Designing an antibody Fv against a Vibrionaceae metal-binding protein

The surface this antibody covers, on a metal-binding protein from Vibrionaceae, spans two helical stretches and neighbouring loops, where acidic side chains lie among nonpolar ones. All structures and binding outcomes here are computed rather than measured.

Target: MSASIHVHEILNHLKQQPMSEQALAHWVESQWGTEACFHTCSRQALSFSEVLTFLRRRKKIIEEMGTLSVNEARVCNH

Starting design: VH: EVQLVESGGGLVQPGGSLRLSCAASGYTFTNGIIHWVRQAPGKGLEWVGYNRAGVGDQNYNEKFKGRFTISSDKSKNTAYLQMNSLRAEDTAVYYCSRPKSILGAYYWGQGTLVTVSS VL: DIQMTQSPSSLSASVGDRVTITCRASQAIDSYLAWYQQKPGKAPKLLIYSASRLDTGVPSRFSGSGSGTDFTLTISSLQPEDFATYYCQEVSFSSLTFGQGTKVEIK

Numbering runs sequentially along each chain. Binder residues carry VH or VL; all others belong to the target.

1. Problem: In the starting design, VH Thr30 hydrogen-bonds to Glu35, VH Ile102 in CDR-H3 rests against Ala25, Val28 and Phe48, and VL Val91 grazes Ser49. Which way does predicted binding move with VH T30H/VH I102Q/VL V91L? Solution: Downward. VH Gln102 and VL Leu91 add hydrogen bonds, but VH His30 and VH Asn31 let go of Glu35. That loss, or burying a polar amide, may be responsible.

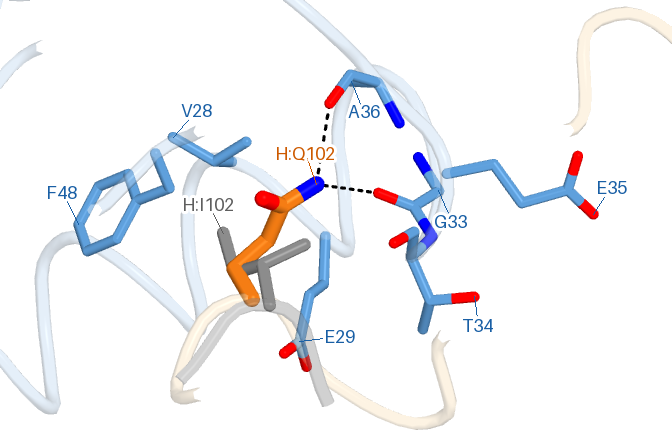
VH I102Q near Val28, Thr34 and Phe48, with the old side chain gray, the new orange and target residues blue. Throughout, dashed lines are the polar contacts of just the one model drawn; the description keeps to bonds found in a majority of the models.

2. Problem: VH Ile102 sits in its largely nonpolar niche, and VL Asp30 in CDR-L1 hydrogen-bonds to Thr53. Is the binder predicted to attach better after VH I102V/VL D30N? Solution: Yes, and this becomes the working design. The smaller valine gives up only Val28, VL Asn30 bonds to Arg56, and the CDR-L3 backbone gains bonds to Ser49 and Glu50. The light chain may settle closer, though neither mutation can be credited alone.

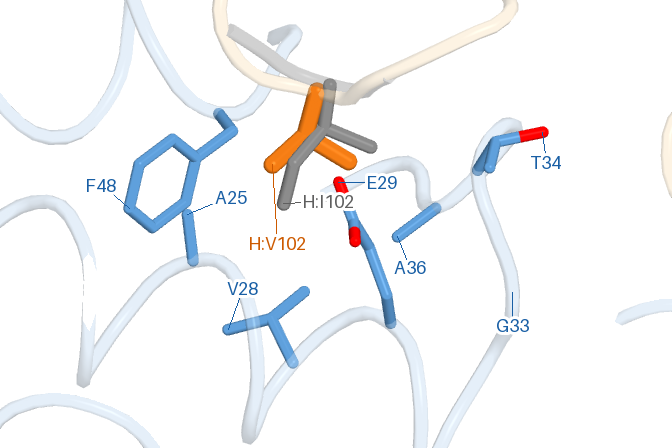
VH I102V among Ala25, Val28, Glu29 and Phe48.

3. Problem: VH Leu103 lies against Glu21, Gln22, Ala25 and Phe48, while VL Tyr32 hydrogen-bonds to Glu21 and Arg56. Does VH L103D/VL Y32W reduce predicted affinity? Solution: Yes, sharply, and no reliable binding arrangement emerges. Aspartate probably repels Glu21, and tryptophan may fit the tyrosine's space poorly.

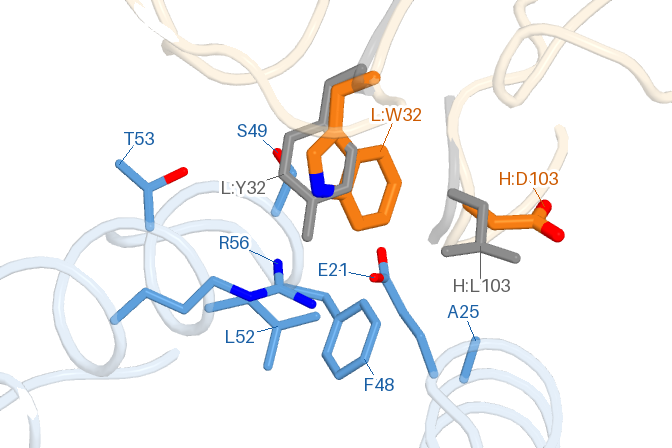
VH L103D/VL Y32W near Glu21, Phe48 and Arg56.

4. Problem: VL Ser95 in CDR-L3 makes no lasting contact with the target. Is there any predicted binding penalty from VL S95D? Solution: None; it brings a bonus and is kept. The aspartate also lacks steady contact, but VH Val55 now meets Ala45 and VL Phe93 meets Glu50, suggesting an indirect effect.

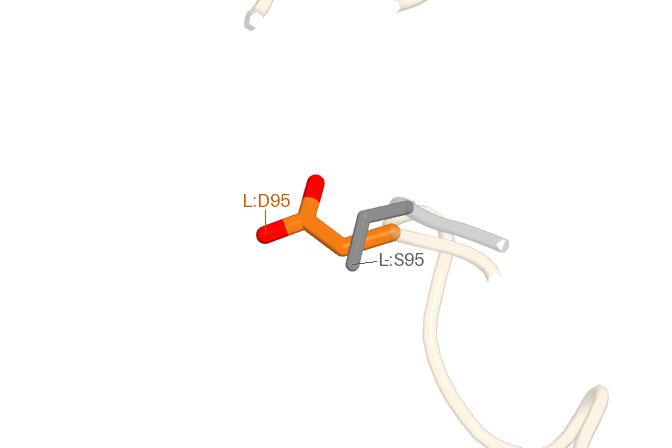
VL S95D, with no target residue near enough to show.

5. Problem: In the same loop, VL Ser92 bonds to Ser49 through its backbone, VL Phe93 leans on Glu50, and VL Leu96 has no stable contact. Does VL S92L/F93Y/L96W outperform the working design in modelled binding? Solution: Yes, and all three are carried forward. VL Leu92 keeps the backbone bond and adds packing against Ser49, a plausible contribution. VL Tyr93 only skims the target and VL Trp96 finds no steady partner, though either could shape the loop.

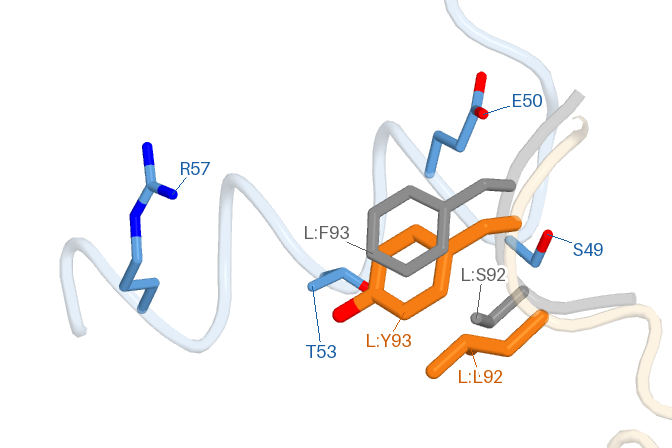
VL S92L/F93Y beside Ser49, Glu50 and Thr53.

6. Problem: VL Val91 brushes Ser49, VL Leu92 rests on it, and VL Trp96 lacks a regular target contact. Does VL V91A/L92S/W96I hurt predicted binding? Solution: Yes, badly. Both VL Ala91 and VL Ser92 make backbone bonds to Ser49, but the leucine's packing disappears. Since other contacts are gained, the smaller side chains may be failing to support the loop.

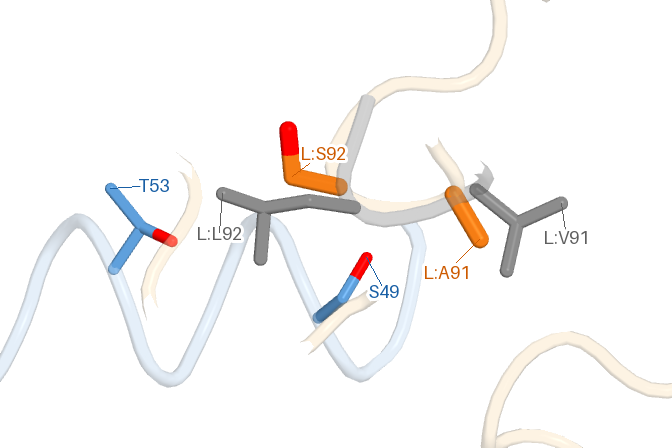
VL V91A/L92S beside Ser49 and Thr53.

7. Problem: VL Tyr32 hydrogen-bonds to Glu21 and presses against Glu21 and Ser49. In which direction does VL Y32F shift computed binding? Solution: Steeply downward. Phenylalanine retains Ser49 but loses Glu21, and the VH hold on Glu35 loosens. Only a hydroxyl is removed, so its bond to Glu21 probably matters greatly.

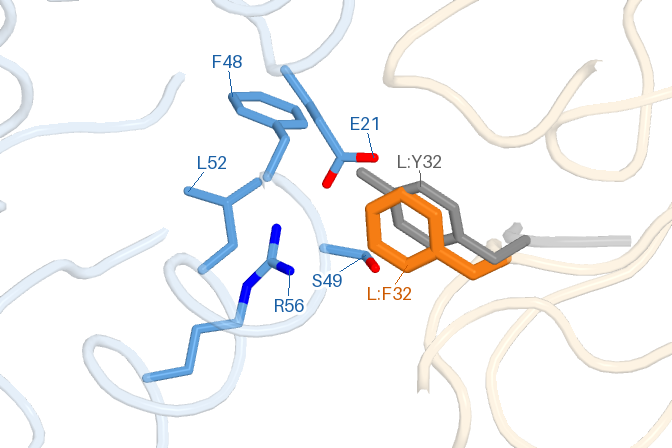
VL Y32F near Glu21, Ser49 and Arg56.

8. Problem: VH Asp57 in CDR-H2 touches Ala45, and VL Leu92 sits against Ser49. Should we expect better attachment after VH D57L/VL L92W? Solution: No, predicted attachment is far weaker. VH Leu57 still meets Ala45 and VL Trp92 spans Ser49 and Thr53, but VH Val55 leaves Cys37. The bulky indole may displace the binder, or losing the aspartate may matter.

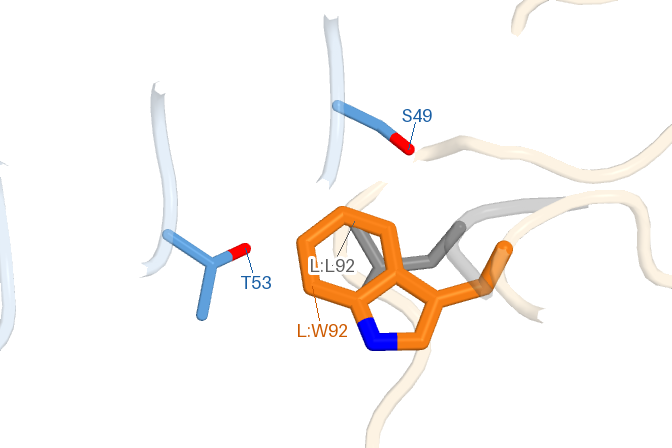
VL L92W beside Ser49 and Thr53.

9. Problem: VL Tyr93 just reaches Glu50 and Thr53. Does VL Y93E lower modelled affinity? Solution: Yes, it seems to fall. The glutamate grazes Glu50, while VH Asn31 and VH Ile33 lose bonds to Glu35. Repulsion from Glu50 could be shifting the whole Fv.

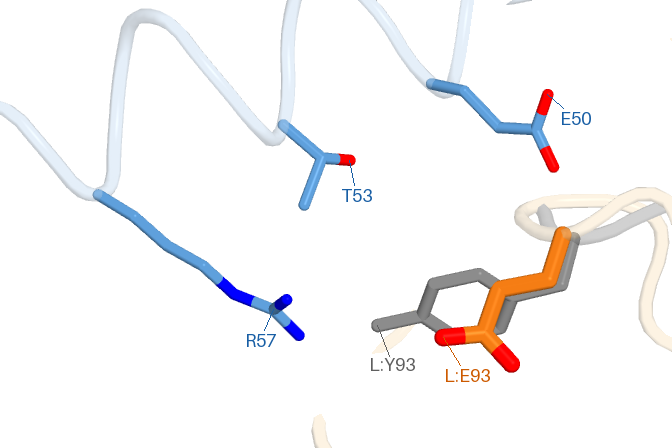
VL Y93E near Glu50, Thr53 and Arg57.

10. Problem: VH Pro99 contacts Thr34 and Glu35, VH Leu103 covers Gln22 and Ala25, and VL Tyr32 holds Glu21. Any predicted penalty from VH P99R/VH L103V/VL Y32K? Solution: Yes, a heavy one. The complex is too uncertain for its contacts to be read. Positive charge might seem suited to an acidic surface, but apparently cannot make up for the shapes it replaces here.

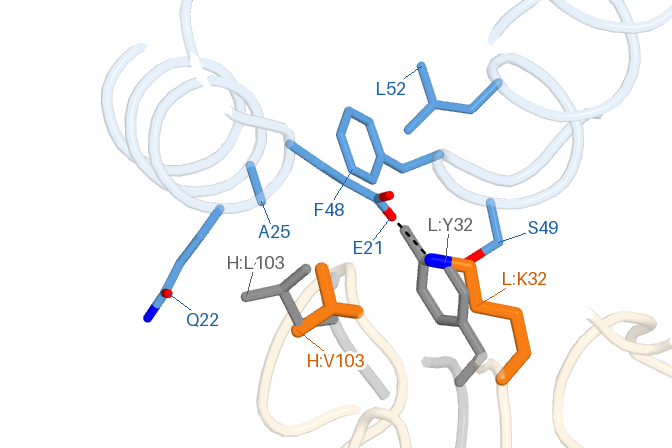
VH L103V/VL Y32K near Glu21, Gln22 and Ala25.

11. Problem: VH Val102 nestles among Ala25, Glu29, Thr34 and Phe48. Does VH V102Y beat the working design at predicted binding? Solution: No, it falls far short. Tyrosine bonds to the backbone of Gly33 and Ala36 but leaves Ala25, and VH Asn31 and VH Ile33 lose contacts with Glu35. The ring is probably too large to fit without disturbing its surroundings.

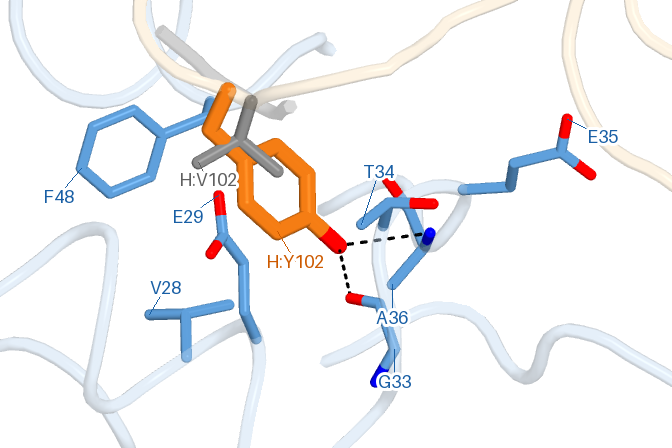
VH V102Y among Gly33, Glu35, Ala36 and Phe48.

12. Problem: In CDR-H2, VH Gly54 skims Ala3 and VH Asp57 rests on Ala45. Does VH G54D/D57V harm computed binding? Solution: Yes, it does. VH Asp54 brushes Ser2, VH Val57 keeps Ala45, and VH Arg52 gains contacts, but CDR-H1 loses part of its grip on Glu35. Replacing a flexible glycine may rearrange these adjacent loops, though the two mutations are not separated.

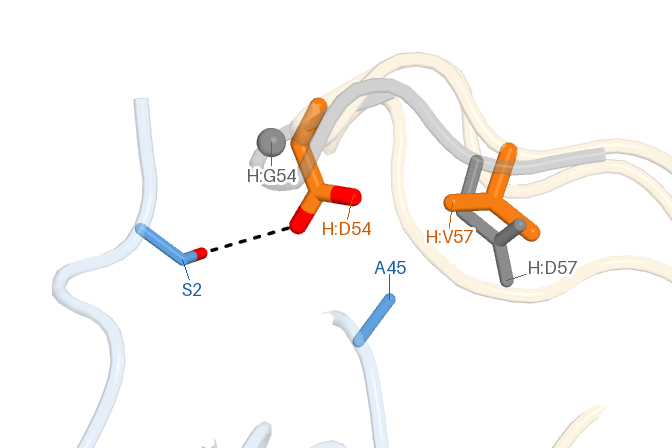
VH G54D/D57V beside Ser2 and Ala45.

13. Problem: VH Val55 lies against Cys37. Which way, if any, does VH V55P move predicted binding? Solution: Neither way appreciably, so valine stays. Proline touches both Cys37 and Ala45, suggesting that either compact nonpolar residue serves here.

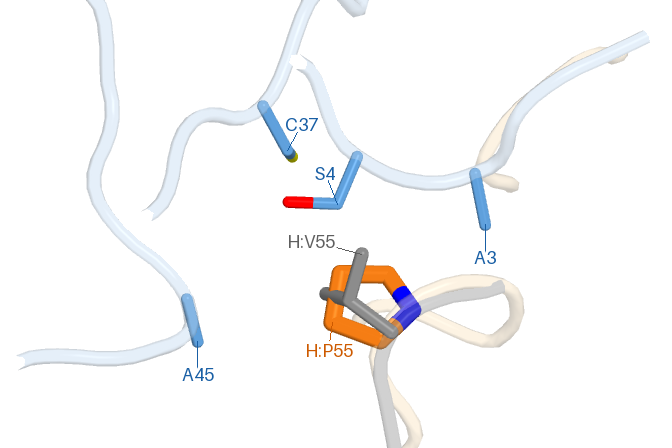
VH V55P near Cys37 and Ala45.

14. Problem: VL Tyr32 bonds to Glu21, while VL Tyr93 lightly touches Glu50 and Thr53. Does the modelled binder attach better after VL Y32F/Y93G? Solution: No, much less well. VL Phe32 loses Glu21, VL Gly93 hardly meets the target, and the VL Ser94 backbone releases Glu50. VL Y32F alone is very costly in trial 7, so the glycine's share is unknown.

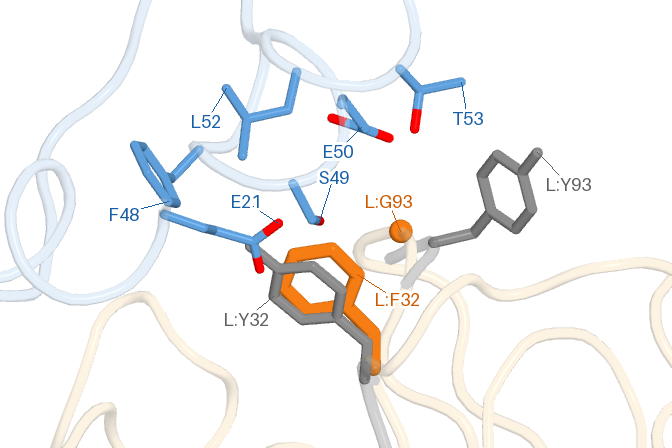
VL Y32F/Y93G near Glu21, Ser49 and Glu50.

15. Problem: VH Ser101 hydrogen-bonds to Glu29, VL Tyr32 to Glu21, and the VL Leu92 backbone to Ser49. Does VH S101T/VL Y32A/VL L92R reduce expected affinity? Solution: Yes, it appears to drop. All those bonds vanish, although VH Leu103 picks up Glu21 and Phe48. The contacts do not clearly explain why this costs less than VL Y32F alone.

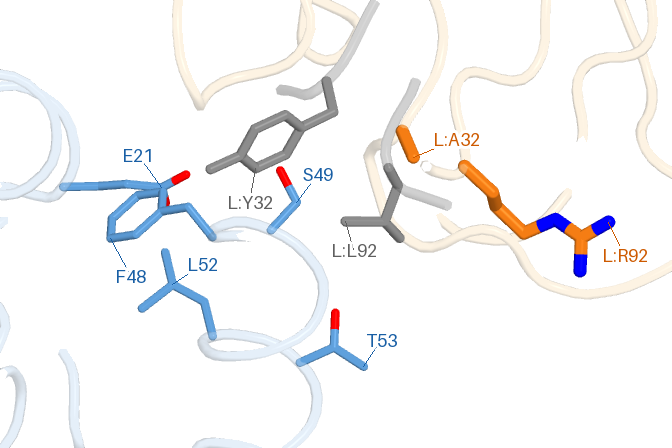
VL Y32A/L92R near Glu21, Ser49 and Thr53.

16. Problem: VH Leu103 contacts Gln22 and Ala25, close to where VL Tyr32 engages Glu21. Is a binding penalty predicted for VH L103M/VL Y32F? Solution: Yes, a large one. Methionine extends to Glu21, but the tyrosine's hydrogen bond is gone, and VH Thr30 and VH Asn31 lose bonds to Glu35. Extra packing apparently cannot replace the hydroxyl.

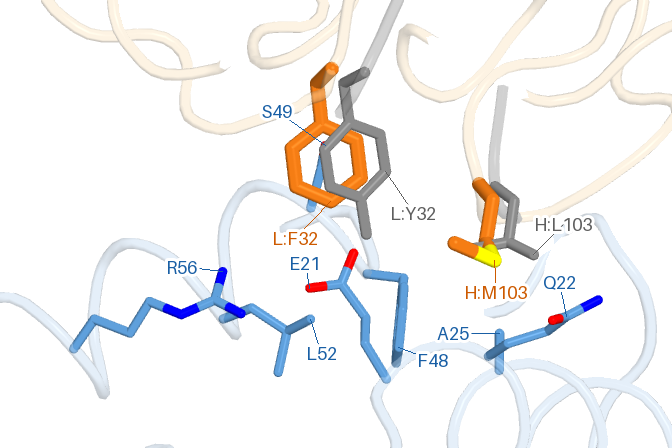
VH L103M/VL Y32F near Glu21, Gln22 and Ser49.

17. Problem: VL Asn30 now only grazes Glu21 and Arg56, and VL Arg53 in CDR-L2 leans on Gln22. Does VL N30D/R53T hurt predicted binding? Solution: No, it is essentially unchanged, and the working design stands. VL Asp30 gains a hydrogen bond to Thr53 and a salt bridge with Arg56, while the shorter VL Thr53 scarcely reaches Gln22. Gain and loss may cancel.

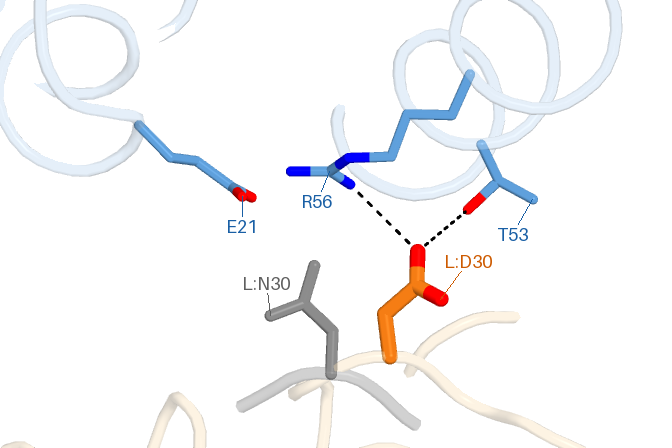
VL N30D near Glu21, Thr53 and Arg56.

The best design is the one from trial 5, carrying VH I102V and VL D30N/S92L/F93Y/S95D/L96W. It is predicted to bind far better than the start, with a confidently modelled interface.

Final design: VH: EVQLVESGGGLVQPGGSLRLSCAASGYTFTNGIIHWVRQAPGKGLEWVGYNRAGVGDQNYNEKFKGRFTISSDKSKNTAYLQMNSLRAEDTAVYYCSRPKSVLGAYYWGQGTLVTVSS VL: DIQMTQSPSSLSASVGDRVTITCRASQAINSYLAWYQQKPGKAPKLLIYSASRLDTGVPSRFSGSGSGTDFTLTISSLQPEDFATYYCQEVLYSDWTFGQGTKVEIK

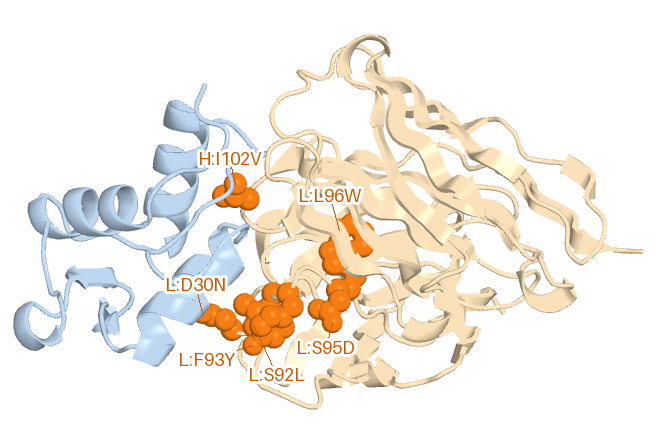
The final complex, with the target pale blue, the binder pale orange and side chains that differ from the start as orange spheres.

What, then, does this target want? The predictions favor hydrogen-bond donors placed precisely around its glutamates. Glu35 is cradled by VH Tyr27 and VH Thr30 through Ile33, and forms a salt bridge with VH Arg98. Glu29 takes bonds from VH Ser101 and the VH Val102 backbone, and Glu21 from VL Tyr32, whose hydroxyl has the clearest evidence behind it.

Between these anchors, they favor modest nonpolar side chains: valine at VH 102, leucine at VH 103, and valine or proline at VH 55. In CDR-L3 they favor VL Leu92, Tyr93 and Trp96 as a set, along with VL Asp95, which seems to act indirectly.

They argue against replacing VL Tyr32, putting a large ring at VH 102, shrinking the CDR-L3 side chains together, or adding an acid beside Glu50 or, less certainly, Glu21. New hydrogen bonds do not appear to pay when the hold on Glu35 slips.